The starting design was a 67-residue minibinder that laid two helices against its target, a DUF6933 domain-containing protein from Actinomycetes.

Target sequence: MLIVRATKKLLRLAGPSTTRDDDRGTTLLGPWYATVLFWRPRAALLVNETTLLPVLLPLAPAATLTSRIAEQISTALTVYQAPVSFVDQERQHMQTAQLGGTANRSVVGVMTEFTRLAEIHHHDDSTVDLVELSAWLAATPCSPLYSRNVSPDRELIARLEAITT

Starting binder sequence: MSASDESSEKAAELFREFIDKLEEALESYKKRKGDGGSYSDLPSELFELKRTYFERFEELREEAAAR

A model of the two together, with the target as the first chain:
Amino acid sequence: MLIVRATKKLLRLAGPSTTRDDDRGTTLLGPWYATVLFWRPRAALLVNETTLLPVLLPLAPAATLTSRIAEQISTALTVYQAPVSFVDQERQHMQTAQLGGTANRSVVGVMTEFTRLAEIHHHDDSTVDLVELSAWLAATPCSPLYSRNVSPDRELIARLEAITT
Amino acid sequence: MSASDESSEKAAELFREFIDKLEEALESYKKRKGDGGSYSDLPSELFELKRTYFERFEELREEAAAR
């Protein structure tokens, strides 16, 4: 089960919270935090609680957002060369998903910083590739990671290597 | 103030400087775009800024680990 911990802005568009603040679901990378970016076309920003990995995807249509989140996470893991067995396990966990409110202030703080960075890079240019922007964000130094792997992409890679050894 | 707190403060200051430089780059780009500049100039500038600051973050991390 995938837990998406959404800001109030996103819950208003995607639906009400149906999970408790302490529910972590079953995904191996844990919950993903989510918010809305109000540029054109509107986007959703996901941030993984464990690795702080950012993932951007189009917001619309809101009715399919949760299933598209699962697919975009799977695609991102493949881009970072996660083993096929790991991606398959996460896909199985993400066959069901629930929305919750945000709970971890440190992750929300990272989401706010990534929102600002994404807005700077995007600068209201609708031709910006969200996959490229996600990769750019993932390679950016992130304050909770300064003493570890510095950036979310390196944090993910190190975690995947530890799992596969 | 402890050495651990000082290292964290140095990292936070470096990150704020990085954000300020990114915002400066964007404002400069907007000015050039009004004068006929292209979008391709901004992505290269952002990649170079990130590269420069990433190296400074690595140096700060290595200095802290050496203690």

The binder's first helix ran past the target's Glu113, Arg116, Leu117, Ile120 and His123. Its second helix faced the target's Trp136, Thr140, Pro141, Tyr146 and Arg154. Every structure and binding outcome here came from computation, not experiment. Each round altered the baseline, the best design up to then. Swapped residues are always the binder's, and the partners they touch are the target's.

## Round 1: position 23

Tyrosine went in place of Glu23, which lay against Ile120 and formed a salt bridge with Arg116. Modeling suggested that the swap loosened binding. The variant could not be placed reliably, and losing the charge pair was a plausible cause.

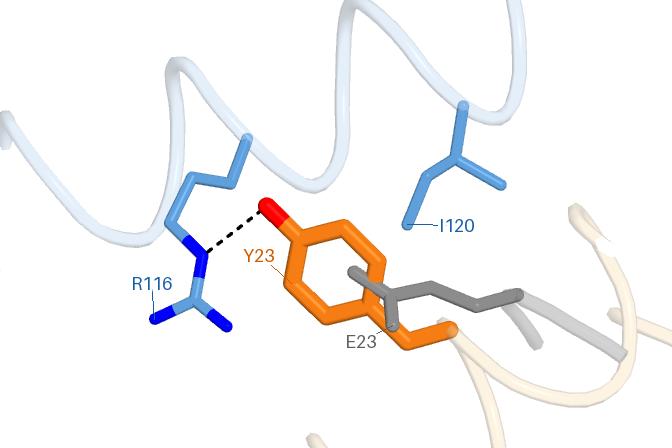
Tyrosine in place of Glu23 near Arg116 and Ile120, with the old side chain gray, the new one orange and target residues blue. Here and below, any dashes link polar atoms that lie close in one sampled model; the discussion ignores those that don't recur across predictions.

## Round 2: positions 15 and 50

Leucine replaced Phe15, which touched Glu113. Glutamate replaced Lys50, which lay along Trp136, Ala139 and Thr140 and hydrogen-bonded to the Trp136 backbone. Owing to these swaps, the predicted complex weakened. Its geometry was uncertain, but glutamate cannot donate a hydrogen bond as lysine does.

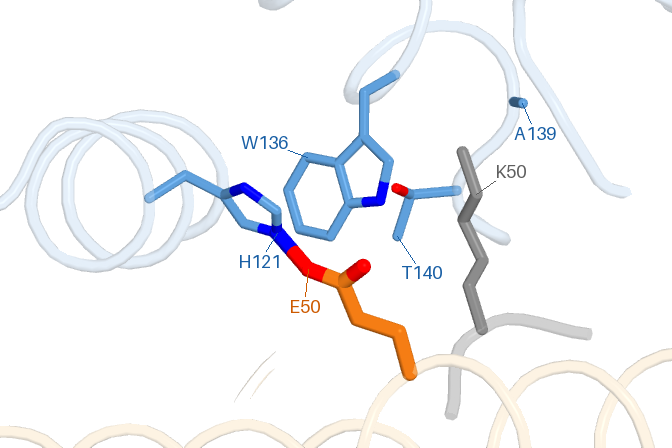
Glutamate in place of Lys50, with His121, Trp136, Ala139 and Thr140.

## Round 3: positions 12 and 50

Phenylalanine replaced Ala12, which grazed Tyr146, and isoleucine replaced Lys50, the Trp136 backbone's partner. With both applied, predicted binding was reduced. No dependable arrangement emerged. Isoleucine also lacks a side-chain donor, though the added bulk at 12 may have mattered too.

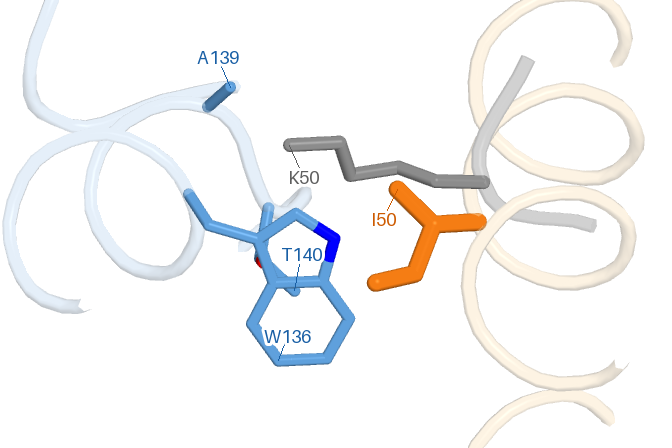
Isoleucine in place of Lys50, with Trp136, Ala139 and Thr140.

## Round 4: positions 50 and 54

Glutamine replaced Lys50 beside Trp136, and leucine replaced Phe54, which rested on Pro141, Val150 and Arg154. Predicted binding went up sharply, and this became the baseline.

Gln50 kept lysine's contacts and added a hydrogen bond to Thr140, while Leu54 kept phenylalanine's partners. Elsewhere, the binder's Arg61 reached Ser147, and its Glu23 lost some packing against Arg116. An amide can both donate and accept hydrogen bonds, which may suit this site, but neither swap was tested alone.

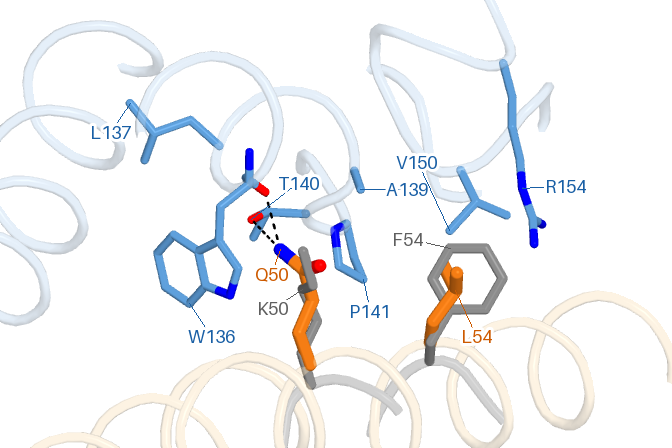
Glutamine in place of Lys50 and leucine in place of Phe54, with Trp136, Thr140, Pro141, Val150 and Arg154.

## Round 5: positions 26 and 46

Glycine replaced Leu26, which touched Ile120 and His123, and phenylalanine replaced Leu46, which touched His121 and Trp136. Afterward, the binder was predicted to hold on far more loosely. Its placement was unclear. Glycine may have destabilized the helix, or the ring may have crowded the interface.

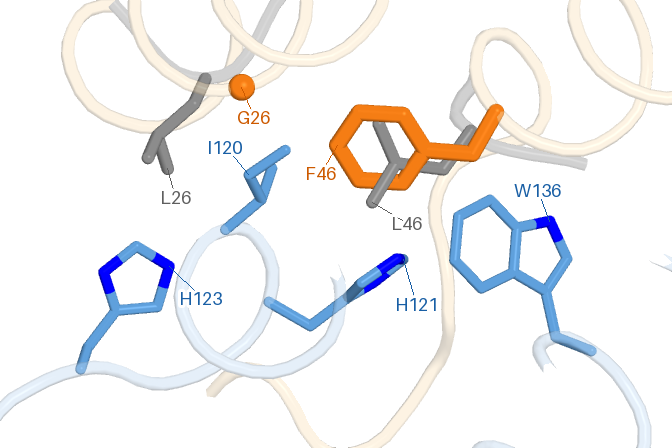
Phenylalanine in place of Leu46 and glycine in place of Leu26, with Ile120, His121, His123 and Trp136.

## Round 6: positions 11 and 18

Consider lysine in place of Ala11, which sat against Tyr146, with methionine in place of Phe18, which met Thr140. Computed affinity was greatly lowered. Without a trustworthy structure, crowding at 11 and loss of the rigid ring at 18 both remained possible causes.

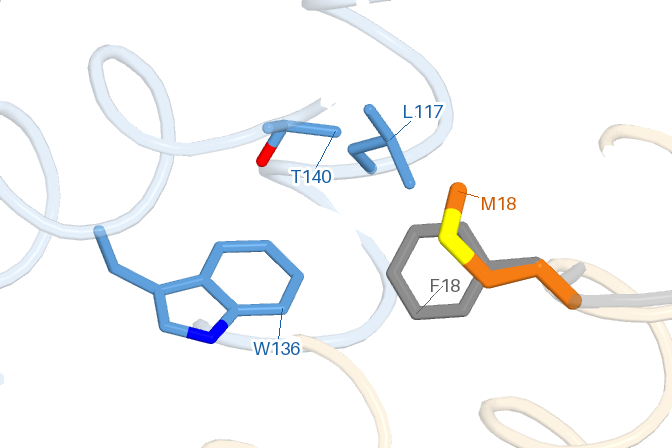
Methionine in place of Phe18, laid onto the earlier design's pose, with Leu117, Trp136 and Thr140.

## Round 7: positions 46 and 61

Valine replaced Leu46, next to His121 and Trp136, and tryptophan replaced Arg61, next to Tyr146 and Ser147. The model suggested much looser binding and left the contacts unresolved. Valine's shorter reach and poorer fit to helices may have contributed, as may tryptophan's size.

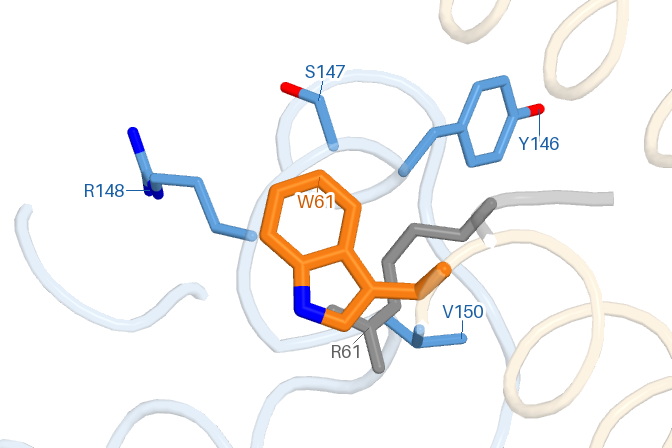
Tryptophan in place of Arg61, with Tyr146, Ser147, Arg148 and Val150.

## Round 8: positions 26 and 50

Serine replaced Leu26, the neighbor of Ile120 and His123, and tryptophan replaced Gln50, which hydrogen-bonded to Trp136 and Thr140. Owing to the pair, the modeled complex weakened greatly and had no convincing orientation. Serine offers little nonpolar surface, and tryptophan probably could not reproduce the amide's bonds.

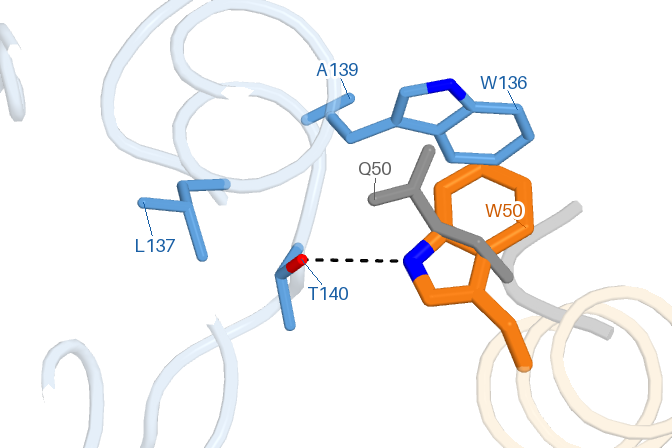
Tryptophan in place of Gln50, with Trp136, Leu137, Ala139 and Thr140.

## Round 9: positions 18 and 57

Glutamine replaced Phe18, which met Thr140, and tryptophan replaced Phe57, which rested on Pro141 and Tyr146. With these applied, expected binding was greatly reduced. The docking was doubtful, so added polarity at 18 and added bulk at 57 were both only suspects.

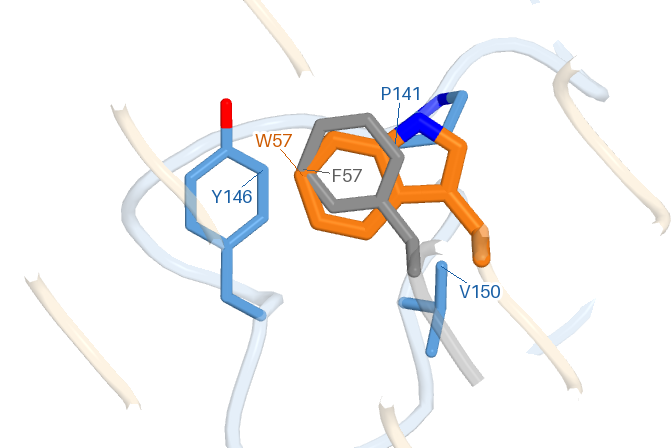
Tryptophan in place of Phe57, with Pro141, Tyr146 and Val150.

## Round 10: positions 18 and 26

Leucine replaced Phe18, by Thr140, and isoleucine replaced Leu26, by Ile120 and His123. Predicted binding went down steeply, again without a reliable structure. Both newcomers were hydrophobic, which suggested that shape mattered at one or both sites.

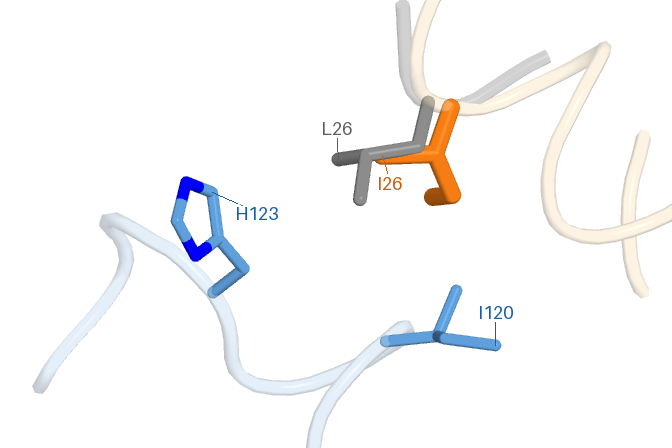
Isoleucine in place of Leu26, with Ile120 and His123.

## Round 11: positions 42 and 54

Tryptophan replaced Leu42, which touched His123, and histidine replaced Leu54, which touched Pro141, Val150 and Arg154. After these swaps, the modeled binder held on more loosely.

Trp42 left His123 for Ile120, hydrogen-bonding to its backbone. His54 kept leucine's partners and bonded to Ser151. The binder's N-terminal serines gained contact with Tyr146, but its Leu22 lost Trp136 and its Glu23 lost Ile120. The new polar bonds apparently did not repay the disturbed packing.

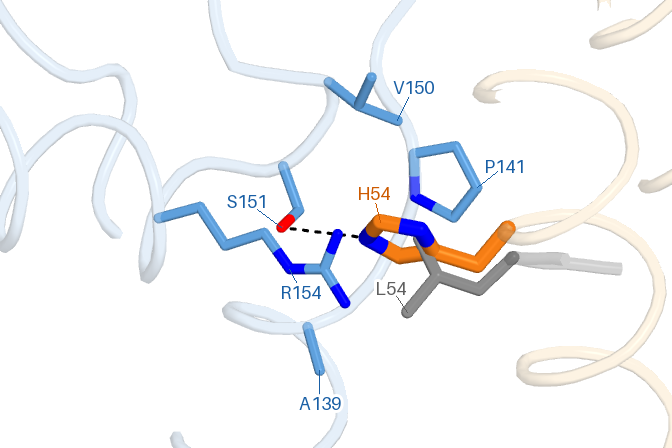
Histidine in place of Leu54, with Pro141, Val150, Ser151 and Arg154.

## Round 12: positions 12 and 47

Consider glycine in place of Ala12, which grazed Tyr146, with aspartate in place of Phe47, by then only brushing Trp136. Predicted affinity was raised, making this the baseline.

Asp47 hydrogen-bonded to Trp136, while Gly12 just skimmed Ser143. The binder's Ser7 and Ser8 settled against Tyr146, although its Leu54 slipped from Arg154. Trading an underused ring for a hydrogen-bond acceptor may have helped, as may the extra room at 12.

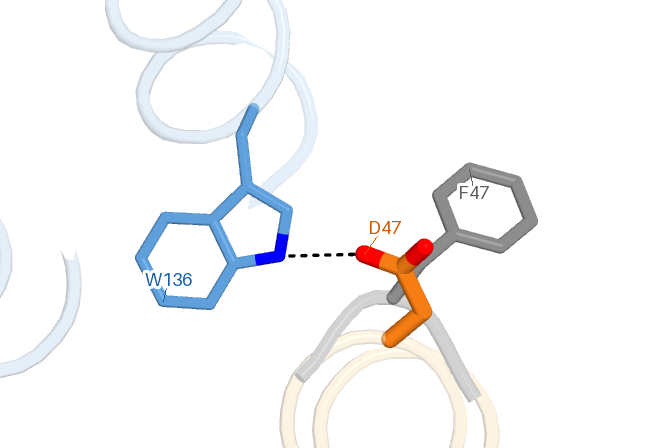
Aspartate in place of Phe47, with Trp136.

## Round 13: position 57

Isoleucine went in place of Phe57, which then lay on Pro141, Tyr146 and Val150. The modeled complex suggested tighter binding, and the swap joined the baseline.

Ile57 kept Pro141 and Tyr146 but not Val150. The binder's Phe18 gained Trp136 and its Tyr53 gained Thr140 and Pro141, while its Ser7 and Ser8 left Tyr146. The smaller side chain probably let neighboring rings seat more closely.

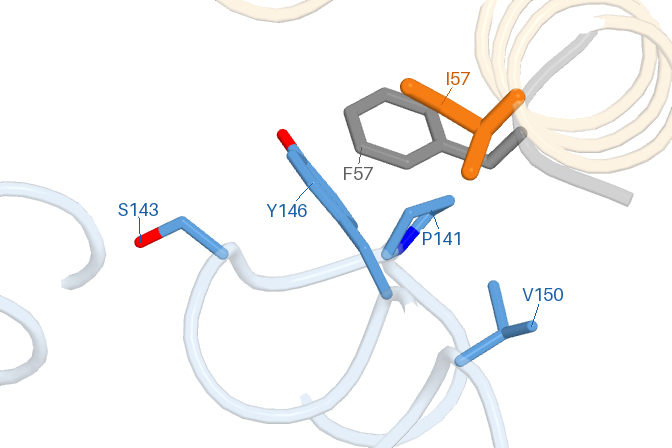
Isoleucine in place of Phe57, with Pro141, Ser143, Tyr146 and Val150.

## Round 14: positions 15 and 18

Glutamine replaced Phe15, which touched Glu113, and serine replaced Phe18, which now spanned Leu117, Trp136 and Thr140. Owing to these swaps, the predicted complex weakened greatly. Gln15 only brushed Glu113, Ser143 and Tyr146, and Ser18 made no lasting contact. Removing both rings likely hollowed out the hydrophobic center of the interface.

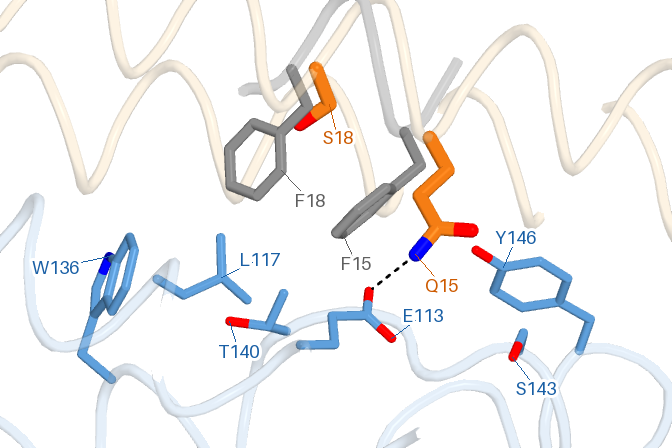
Glutamine in place of Phe15 and serine in place of Phe18, with Glu113, Leu117, Trp136 and Thr140.

## Round 15: position 45

Threonine went in place of Glu45, which had no regular partner on the target. With it applied, predicted binding was roughly maintained, and the baseline stood. Thr45 also stayed clear of the target, which probably explained the indifference.

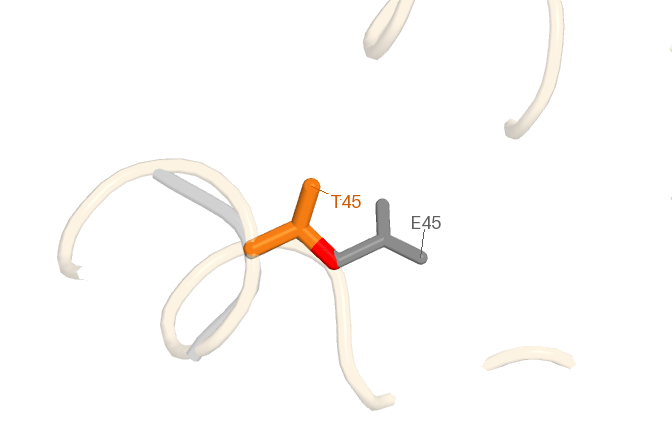
Threonine in place of Glu45, with no target residue near enough to draw.

## Round 16: position 50

Proline went in place of Gln50, the hydrogen-bond partner of Trp136 and Thr140. Computed binding went down sharply. Pro50 still touched both residues but bonded to neither and lost Ala139. The binder's Leu46 also left Trp136, and its Arg61 lost packing on Tyr146, though its Ile57 gained Val150. Besides removing the amide, proline probably distorted the helix.

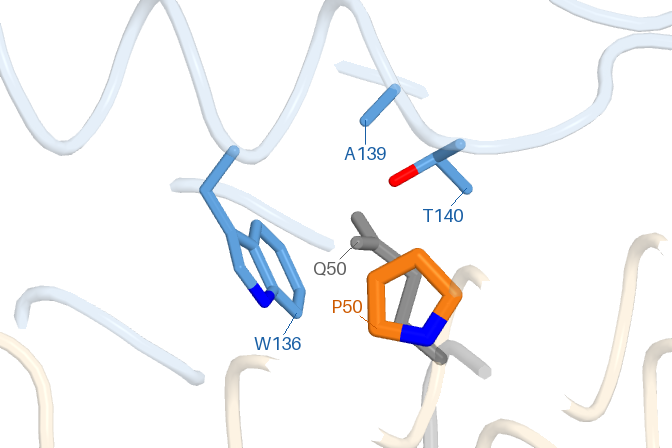
Proline in place of Gln50, with Trp136, Ala139 and Thr140.

## Round 17: positions 42 and 61

Tyrosine replaced Leu42, which touched His123. Glycine replaced Arg61, which lay on Tyr146 and Val150 and hydrogen-bonded to the backbone of Tyr146 and Arg148. Afterward, the binder was predicted to hold on about as tightly, so the baseline stayed.

Tyr42 kept His123, added His121 and bonded to the Ile120 backbone. Gly61 lost touch with the target, and the binder's Glu23 left Ile120. Gains and losses may have canceled, or neither site mattered much.

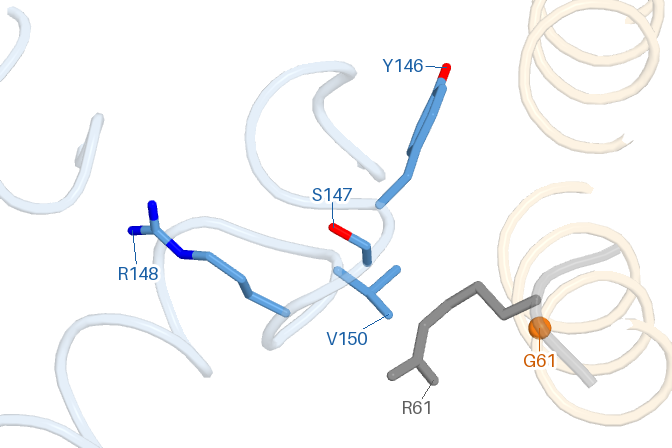
Glycine in place of Arg61, with Tyr146, Ser147, Arg148 and Val150.

## What the target wants

The best design came from round 13 and carried Gly12, Asp47, Gln50, Leu54 and Ile57. Its interface was modeled with confidence, and its predicted binding far exceeded that of the start.

Final sequence: MSASDESSEKAGELFREFIDKLEEALESYKKRKGDGGSYSDLPSELDELQRTYLERIEELREEAAAR

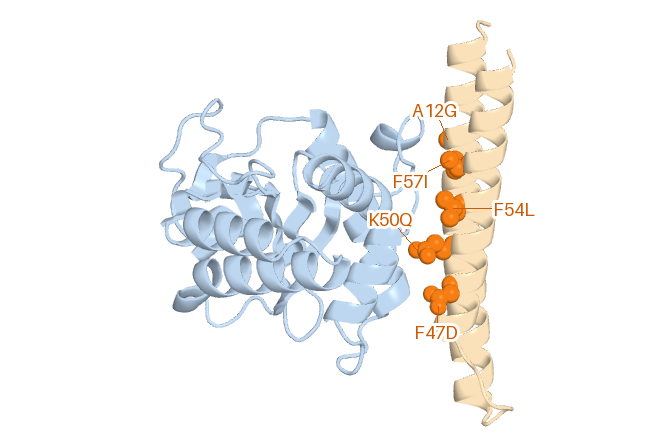
The final complex, with the target pale blue, the binder pale orange and side chains that differ from the start as orange spheres.

On the first helix, the predictions favored Phe15 against Glu113, Phe18 across Leu117, Trp136 and Thr140, and Leu26 against His123, although these were only changed in pairs. They also favored keeping an acid at 23 opposite Arg116. The binder's Ile19 and Leu22 covered Ile120 but went untested.

On the second helix, the predictions favored Leu46 against His121 and Trp136, an acceptor at 47 for Trp136, and glutamine at 50 bridging the Trp136 backbone and Thr140. Medium aliphatic side chains at 54 and 57 suited the surface around Pro141, with direct evidence only for 57. Positions 42, 45 and 61 appeared more forgiving.

The predictions argued against proline at 50 and tyrosine at 23. Less directly, they discouraged polar replacements for the first helix's hydrophobic residues and tryptophan at the contact positions tried.